# Minibinder substitutions against GreA

The target is transcription elongation factor GreA from Bacillota.

Target sequence: MVRVTLSEASFNSLIKHLVKVEEEKKELIEKYFLEPSKERNEFEKLIEDYIKHIEQLVRNAKKTQNLDNRLPFVTIGSEVEVLDLSYQEVFKYRIVNPFQINIKEGDVSFLSPMGKSLLLKKVGDEIEVRAPGGVFFYKVKSIQLLQGEIE

Starting binder sequence: MSRKIKEFFKEHNDIAKRLYDILADNDDDDDSEELKDYLKKLIKKNEENIELLEELEDSDRFDELVEEIMQ

Every structure here is a prediction, and every outcome is inferred from those models rather than measured.

## Step 1: Arg18→Leu

Arg18, in the binder's first helix, forms a salt bridge with GreA Glu55 and lies near GreA Arg59. With leucine there, the design underperforms badly in silico. The model cannot place it reliably, probably because a hydrocarbon side chain cannot replace the ion pair.

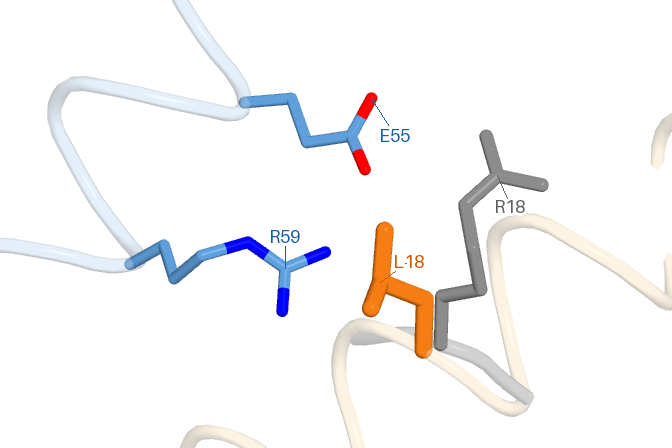
Arg18→Leu near GreA Glu55 and Arg59, with the old side chain gray, the new one orange and target residues blue. In every panel, a dashed line is a polar contact in that particular model; the discussion ignores those that don't recur across predictions.

## Step 2: Glu11→Asp, Arg18→Lys, Ile22→Thr, Leu35→Asn

In the binder's first helix, Glu11 lies near GreA Glu22, Arg18 pairs with GreA Glu55, and Ile22 rests against GreA Val58 and Arg59. Leu35, in the second helix, covers GreA Asn12, Ile15 and Lys16. The variant underperforms the parent sequence in silico. Its placement is uncertain, perhaps because two hydrophobic contact residues turn polar together.

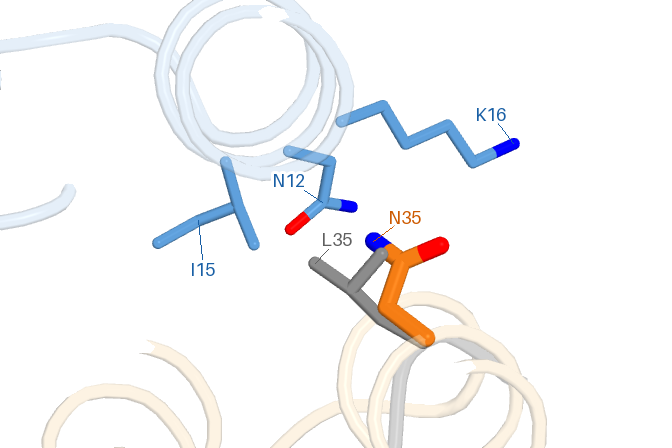
Leu35→Asn beside GreA Asn12, Ile15 and Lys16, with the variant laid onto the parent's pose.

## Step 3: Asp31→Phe, Leu35→Gln, Leu39→Phe, Met70→Gln

Binder Asp31 sits near GreA Glu8, and Leu35 covers the patch around GreA Ile15. Leu39 grazes GreA Ile15 and Val19, and Met70, in the third helix, brushes GreA Lys26. In silico, this combination underperforms by a wide margin. No dependable complex emerges, and added polarity at 35 or bulk at 39 could be responsible.

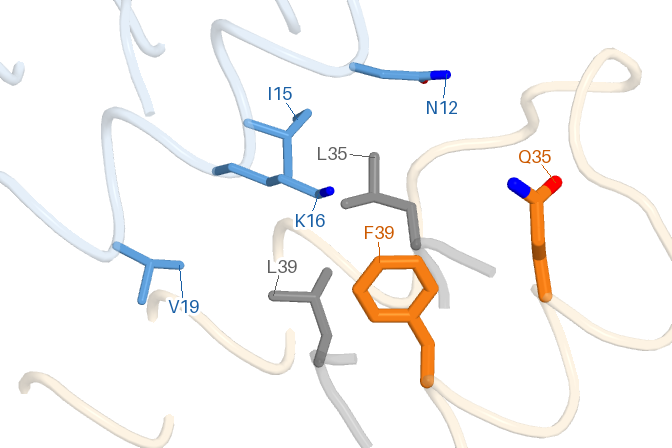
Leu35→Gln and Leu39→Phe near GreA Asn12, Ile15, Lys16 and Val19, with the variant laid onto the parent's pose.

## Step 4: Asn26→Lys

Asn26, toward the end of the binder's first helix, makes no consistent contact with GreA. The lysine variant outperforms in silico and becomes the parent sequence.

Lys26 lies against GreA Phe11 and hydrogen-bonds to the backbone of GreA Val58, Arg59 and Ala61. A target helix ends here, and exposed carbonyls at such an end suit an ammonium group. This apparently outweighs the nearby positive charge of GreA Arg3 and the loss of binder His12's bond to the GreA Val19 backbone.

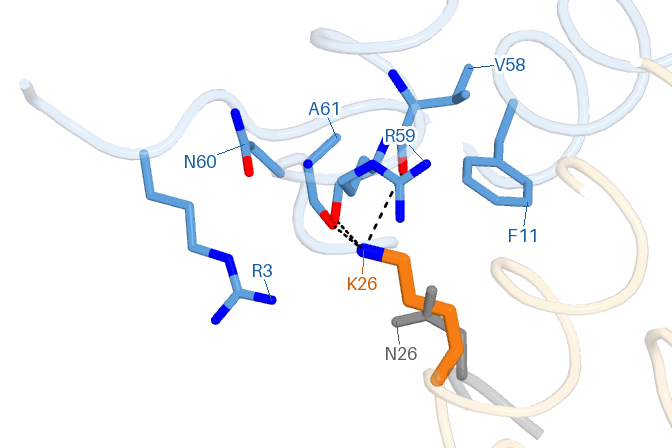
Asn26→Lys among GreA Arg3, Phe11, Val58, Arg59, Asn60 and Ala61.

## Step 5: Ile22→Leu, Lys26→Arg, Asp28→Ser, Tyr38→His

Binder Ile22 contacts GreA Val58 and Arg59, Lys26 bonds to the backbone there, loop residue Asp28 pairs with GreA Lys63, and Tyr38 covers GreA Val19. The set underperforms in silico.

The binder shifts: Leu22 leaves GreA Val58, His38 moves to GreA Glu23, and Ser28 loses contact. Arg26 pairs with GreA Glu8 and gives up the backbone bonds, plausibly a poor trade.

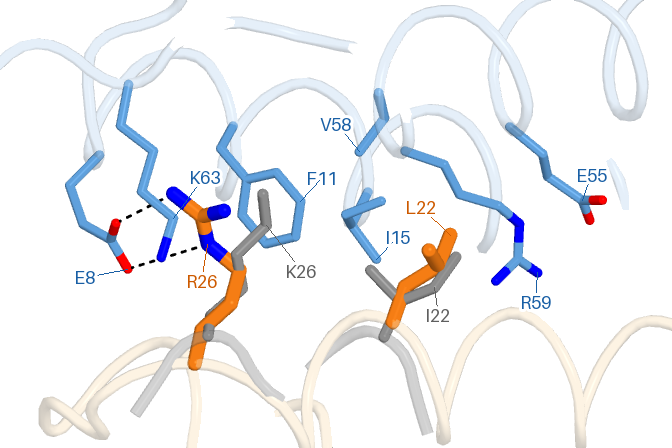
Lys26→Arg and Ile22→Leu near GreA Glu8, Phe11, Ile15, Glu55, Val58, Arg59 and Lys63, with the old binder laid onto the new pose.

## Step 6: Ile15→Leu, Tyr38→Phe

The binder's Ile15 meets GreA Leu18 and Glu22, while its Tyr38 rests on GreA Val19. Together the substitutions outperform the parent sequence in silico, and both carry forward.

Each keeps its partners, and binder His12 regains its bond to the GreA Val19 backbone. The contacts explain little, though leucine's greater helix propensity or a less polar ring beside valine may help.

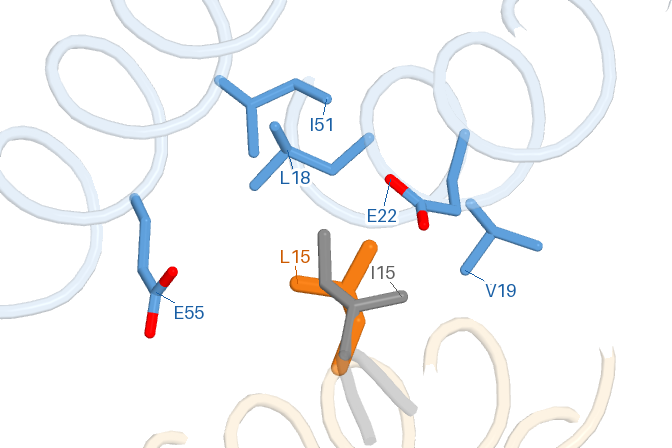
Ile15→Leu beside GreA Leu18, Val19, Glu22, Ile51 and Glu55.

## Step 7: Phe8→Glu, Arg18→Leu

Binder Phe8 lies across GreA Glu23 and Lys26, and Arg18 pairs with GreA Glu55. The result underperforms sharply in silico. Glu8 retains only GreA Lys26, and Leu18 touches GreA Glu55 without balancing its charge. Given step 1, the missing salt bridge is the likelier cause.

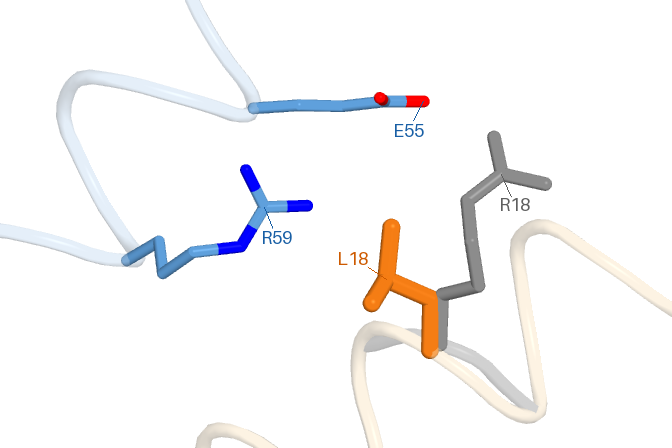
Arg18→Leu next to GreA Glu55 and Arg59.

## Step 8: Arg18→Lys, Leu19→Tyr, Lys26→Gln, Leu42→Ile

Here the binder's Arg18 pairs with GreA Glu55, Leu19 contacts GreA Ile15 and Leu18, Lys26 bonds to the target backbone, and Leu42 touches GreA Val19. This variant heavily underperforms in silico, and its docking is unresolved. Tyrosine may crowd the hydrophobic patch, and neutral glutamine may hold the carbonyls less well.

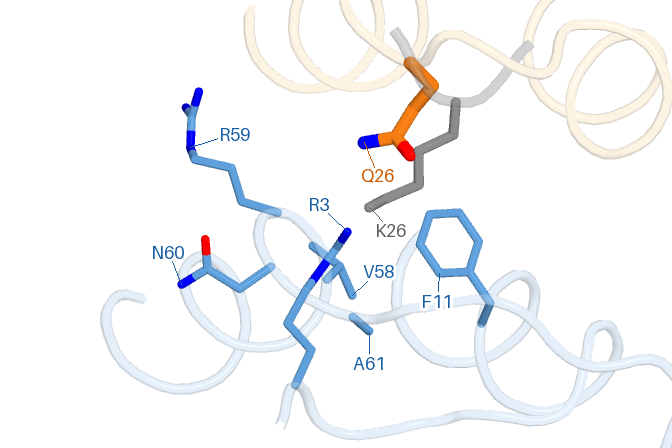
Lys26→Gln near GreA Arg3, Phe11, Val58, Arg59, Asn60 and Ala61.

## Step 9: Ile5→Val, Phe8→Ala, His12→Arg, Leu42→Lys

Binder Ile5 has no regular partner, Phe8 meets GreA Glu23 and Lys26, His12 contacts GreA Val19, Glu22 and Glu23, and Leu42 touches GreA Val19. The new sequence outperforms in silico and takes over as parent.

Arg12 lies along both glutamates and bonds to the GreA Glu23 backbone. Lys42 keeps the valine contact and adds a salt bridge to that same glutamate. Positive charge probably suits this acidic patch, though no substitution is isolated. Val5 only skims GreA Lys26, and Ala8 loses contact, suggesting the ring is dispensable.

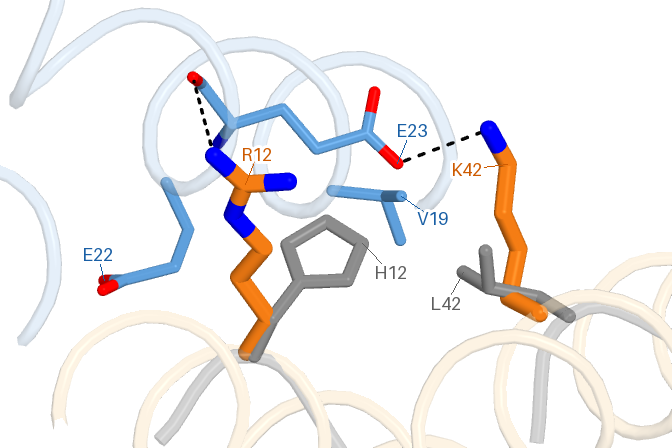
His12→Arg and Leu42→Lys beside GreA Val19, Glu22 and Glu23.

## Step 10: Arg12→Lys, Leu15→Ala, Arg18→Glu, Leu39→Ile

Binder Arg12 lines the acidic patch, and Leu15 contacts GreA Leu18, Glu22 and Ile51. Arg18 pairs with GreA Glu55, and Leu39 meets GreA Ile15. In silico, the variant underperforms severely, with no trustworthy binding mode. Glu18 would face a like charge, and Ala15 would probably leave a gap.

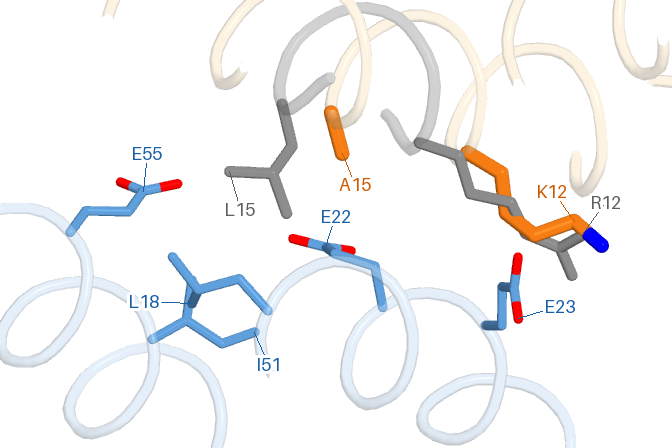
Leu15→Ala and Arg12→Lys near GreA Leu18, Glu22, Glu23, Ile51 and Glu55.

## Step 11: Leu35→Ala

The binder's Leu35 spans GreA Asn12, Ile15 and Lys16. Alanine underperforms it in silico. The methyl group reaches the first two but not the lysine, and binder Leu23 loses GreA Phe11. A new hydrogen bond from binder Glu34 to GreA Asn12 apparently cannot make up for the reduced packing.

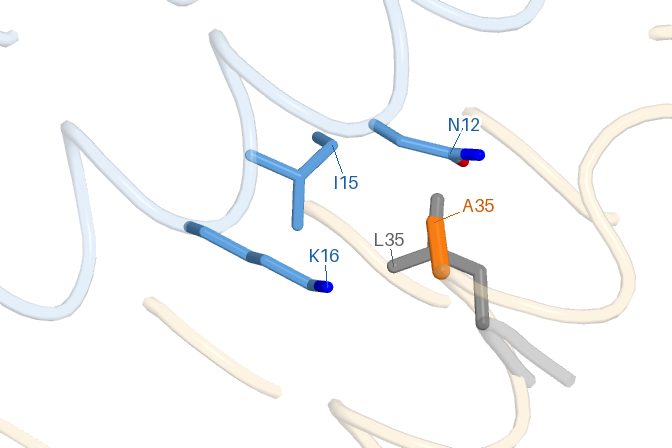
Leu35→Ala beside GreA Asn12, Ile15 and Lys16.

## Step 12: Met1→Ser, Glu11→Gln, Leu23→Val, Ser32→Leu

Binder Met1 and Ser32 have no lasting target contacts. Glu11 pairs with GreA Lys25 but sits near GreA Glu22, and Leu23 touches GreA Phe11. The variant outperforms in silico, so all four substitutions enter the parent sequence.

Gln11 hydrogen-bonds to GreA Lys25 without repelling the glutamate. Val23 reaches GreA Phe11 and Ile15, while Leu32 grazes that phenylalanine and binder Leu35 now meets it too. Ser1 stays out of contact. Charge relief and fuller packing could both contribute.

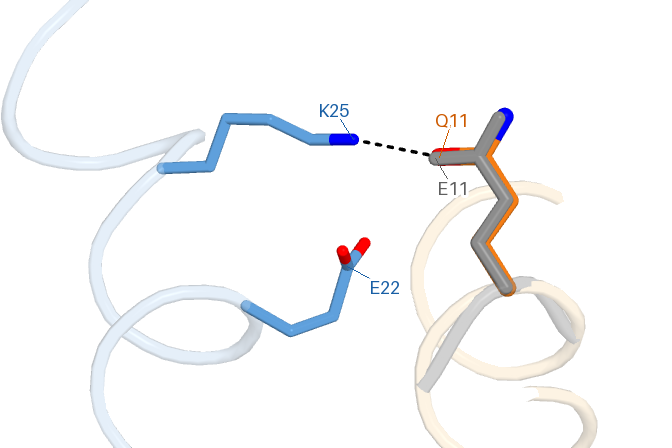
Glu11→Gln near GreA Glu22 and Lys25.

## Step 13: Val5→Tyr, Arg12→His, Leu35→Tyr, Phe38→Asp

Binder Val5 skims GreA Lys26, and Arg12 lines the acidic patch. Leu35 covers GreA Phe11, Asn12, Ile15 and Lys16, and Phe38 covers GreA Lys16 and Val19. These changes underperform drastically in silico. Tyr5 and Asp38 lose contact, His12 loses GreA Glu23, and Tyr35 loses GreA Phe11 and Asn12. Thinner coverage of the target helix likely explains the drop.

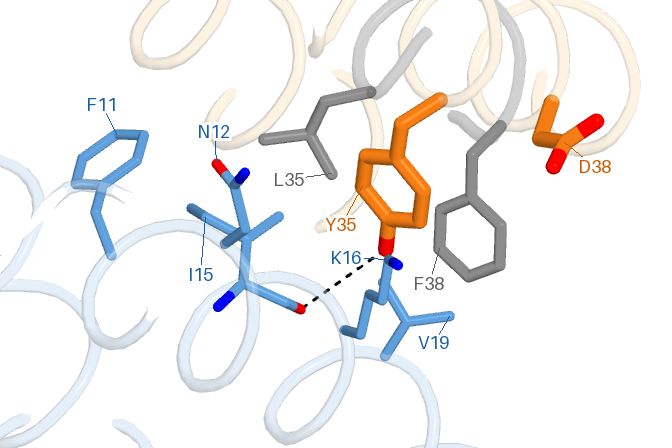
Leu35→Tyr and Phe38→Asp near GreA Phe11, Asn12, Ile15, Lys16 and Val19.

## Step 14: Asp31→Glu, Lys45→Arg

Binder Asp31 lies near GreA Glu8, while Lys45 has no consistent partner. The pair performs about level with the parent sequence in silico and is not kept. Glu31 now touches the target glutamate and Arg45 stays clear. Binder Arg12 loses its backbone bond, but both charges are preserved, which fits the unchanged outcome.

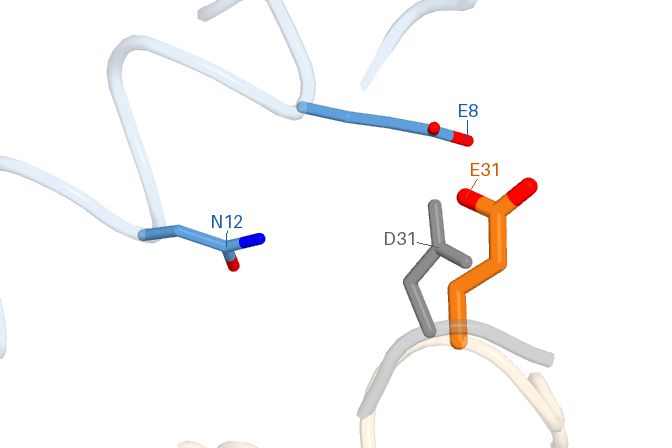
Asp31→Glu beside GreA Glu8 and Asn12.

## Step 15: Lys26→Leu, Leu35→Phe

The binder's Lys26 contacts GreA Phe11 and bonds to the backbone of GreA Arg59 and Ala61, while Leu35 covers the patch around GreA Ile15. A large loss follows, the variant underperforming in silico. Leu26 keeps the ring contact but cannot make those hydrogen bonds. Phe35 and binder Val23 both lose GreA Phe11 and Ile15, so poorer packing may add to the cost.

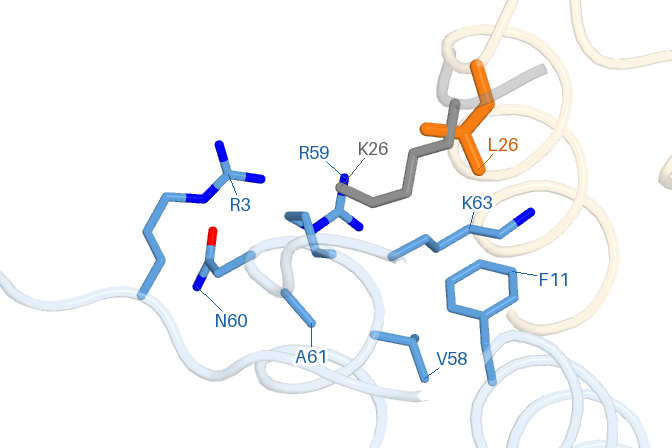
Lys26→Leu among GreA Arg3, Phe11, Val58, Arg59, Asn60, Ala61 and Lys63.

## Step 16: Ala8→Arg, Lys26→Ala, Asp31→Ser, Leu39→Gln

Binder Ala8 is out of contact, Lys26 holds the target backbone, Asp31 neighbors GreA Glu8, and Leu39 meets GreA Ile15. The design underperforms greatly in silico.

Ala26 keeps only GreA Phe11, Arg8 approaches the positive GreA Lys25, Ser31 makes no contact, and Gln39 moves to GreA Val19. The whole binder shifts, possibly because the lysine no longer anchors it.

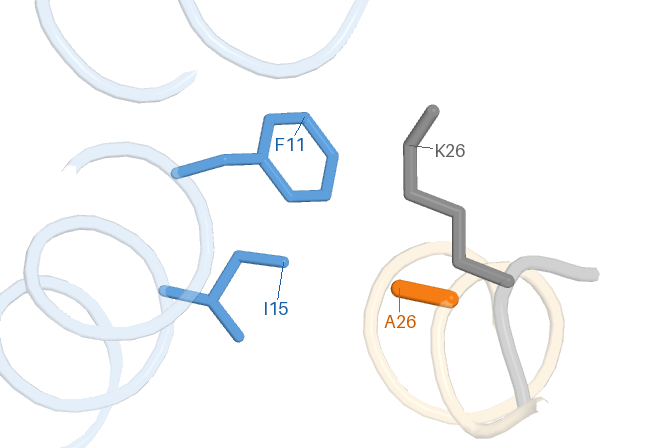
Lys26→Ala near GreA Phe11 and Ile15, with the old binder laid onto the new pose.

## Step 17: Asp31→Asn, Leu32→Ile, Leu35→Ala, Phe38→Trp

Along the binder's second helix, Asp31 neighbors GreA Glu8, Leu32 grazes GreA Phe11, Asn12 and Lys63, Leu35 covers the GreA Ile15 patch, and Phe38 meets GreA Lys16 and Val19. In silico, the set underperforms steeply.

Asn31, Ile32 and Trp38 all touch the target, but Ala35 only brushes GreA Asn12. That loss echoes step 11, although the other substitutions may deepen it.

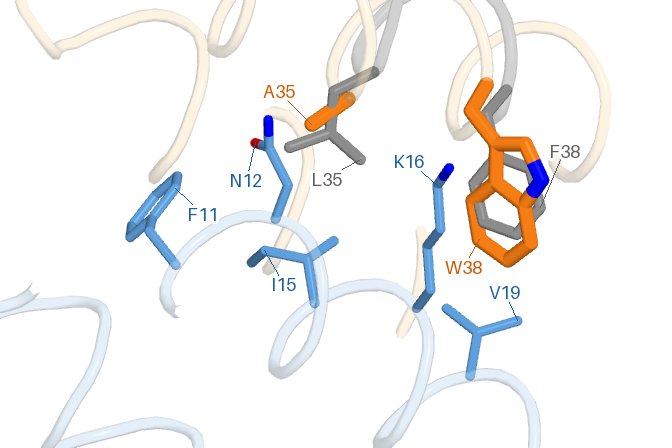
Leu35→Ala and Phe38→Trp beside GreA Phe11, Asn12, Ile15, Lys16 and Val19.

## Step 18: Arg18→Ile, Leu19→Ile, Lys26→Arg, Leu35→Ile

Binder Arg18 pairs with GreA Glu55, Lys26 bonds to the target backbone, and Leu19 and Leu35 flank GreA Ile15. This sequence underperforms its parent by far in silico.

Ile19 keeps its partners, and Arg26 bonds to the backbone of GreA Val58 and Ala61. The likelier costs are Ile18, which forfeits the salt bridge, and Ile35, which loses GreA Phe11 and Asn12.

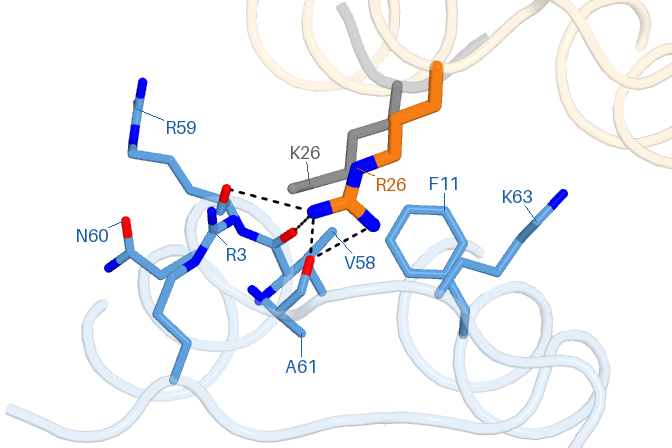
Lys26→Arg among GreA Arg3, Phe11, Val58, Arg59, Asn60, Ala61 and Lys63.

## Step 19: Glu51→Lys

Glu51, in the binder's second helix, makes no regular contact with GreA. Reversing its charge roughly matches the parent sequence in silico, and the substitution is not adopted. Lys51 also stays clear of the target, which probably explains the indifference.

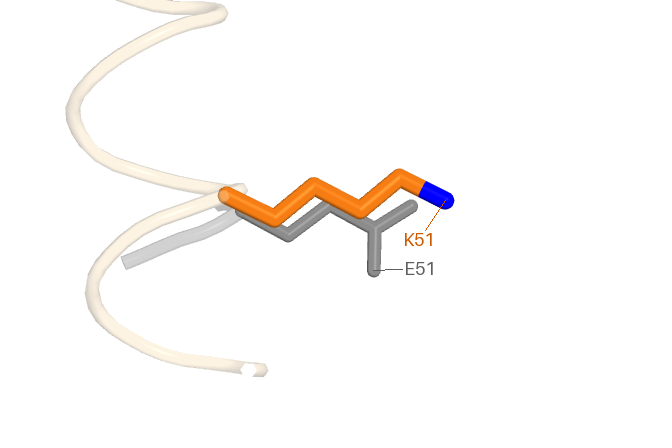
Glu51→Lys, with no target residue close enough to draw.

## The final design

The best design is that of step 12, which also carries the substitutions from steps 4, 6 and 9. It far outperforms the starting binder in silico, and its interface is predicted with confidence.

Final binder sequence: SSRKVKEAFKQRNDLAKRLYDIVADKDDDDDLEELKDFLKKKIKKNEENIELLEELEDSDRFDELVEEIMQ

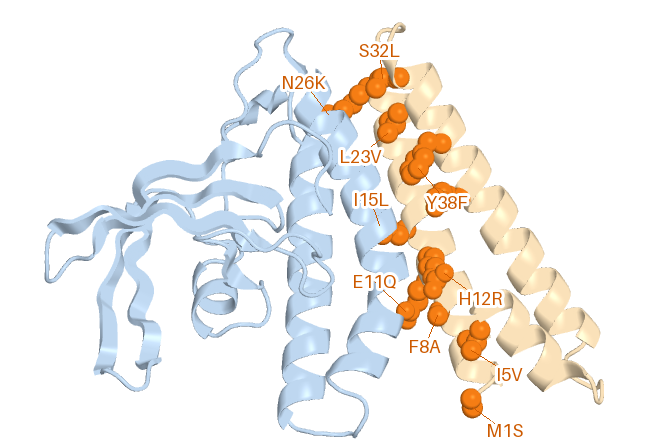
The final complex, with GreA pale blue, the binder pale orange and side chains that differ from the start shown as orange spheres.

## What GreA wants from a binder

The predictions favor a hydrophobic center with well-placed positive charges around it. The clearest evidence comes from single substitutions in the binder: arginine at 18 to pair with GreA Glu55, lysine at 26 to reach the backbone around GreA Arg59 and Ala61, and leucine at 35 to cover GreA Ile15 and its neighbors.

Other preferences rest on grouped changes or modelled contacts. Binder Leu15, Leu19, Ile22, Val23, Phe38 and Leu39 supply nonpolar side chains against GreA Phe11, Ile15, Leu18, Val19, Ile51 and Val58. Binder Arg12 and Lys42 suit the acidic GreA Glu22 and Glu23, and neutral Gln11 bonds to GreA Lys25 without a charge clash.

The models argue against removing the positive charge at binder position 18 or 26, or shrinking Leu35. Variants with polar or aromatic residues at 35, or an acid at 38, also fare poorly, though always alongside other changes. Positions 45 and 51, away from the interface, appear to tolerate the substitutions tried.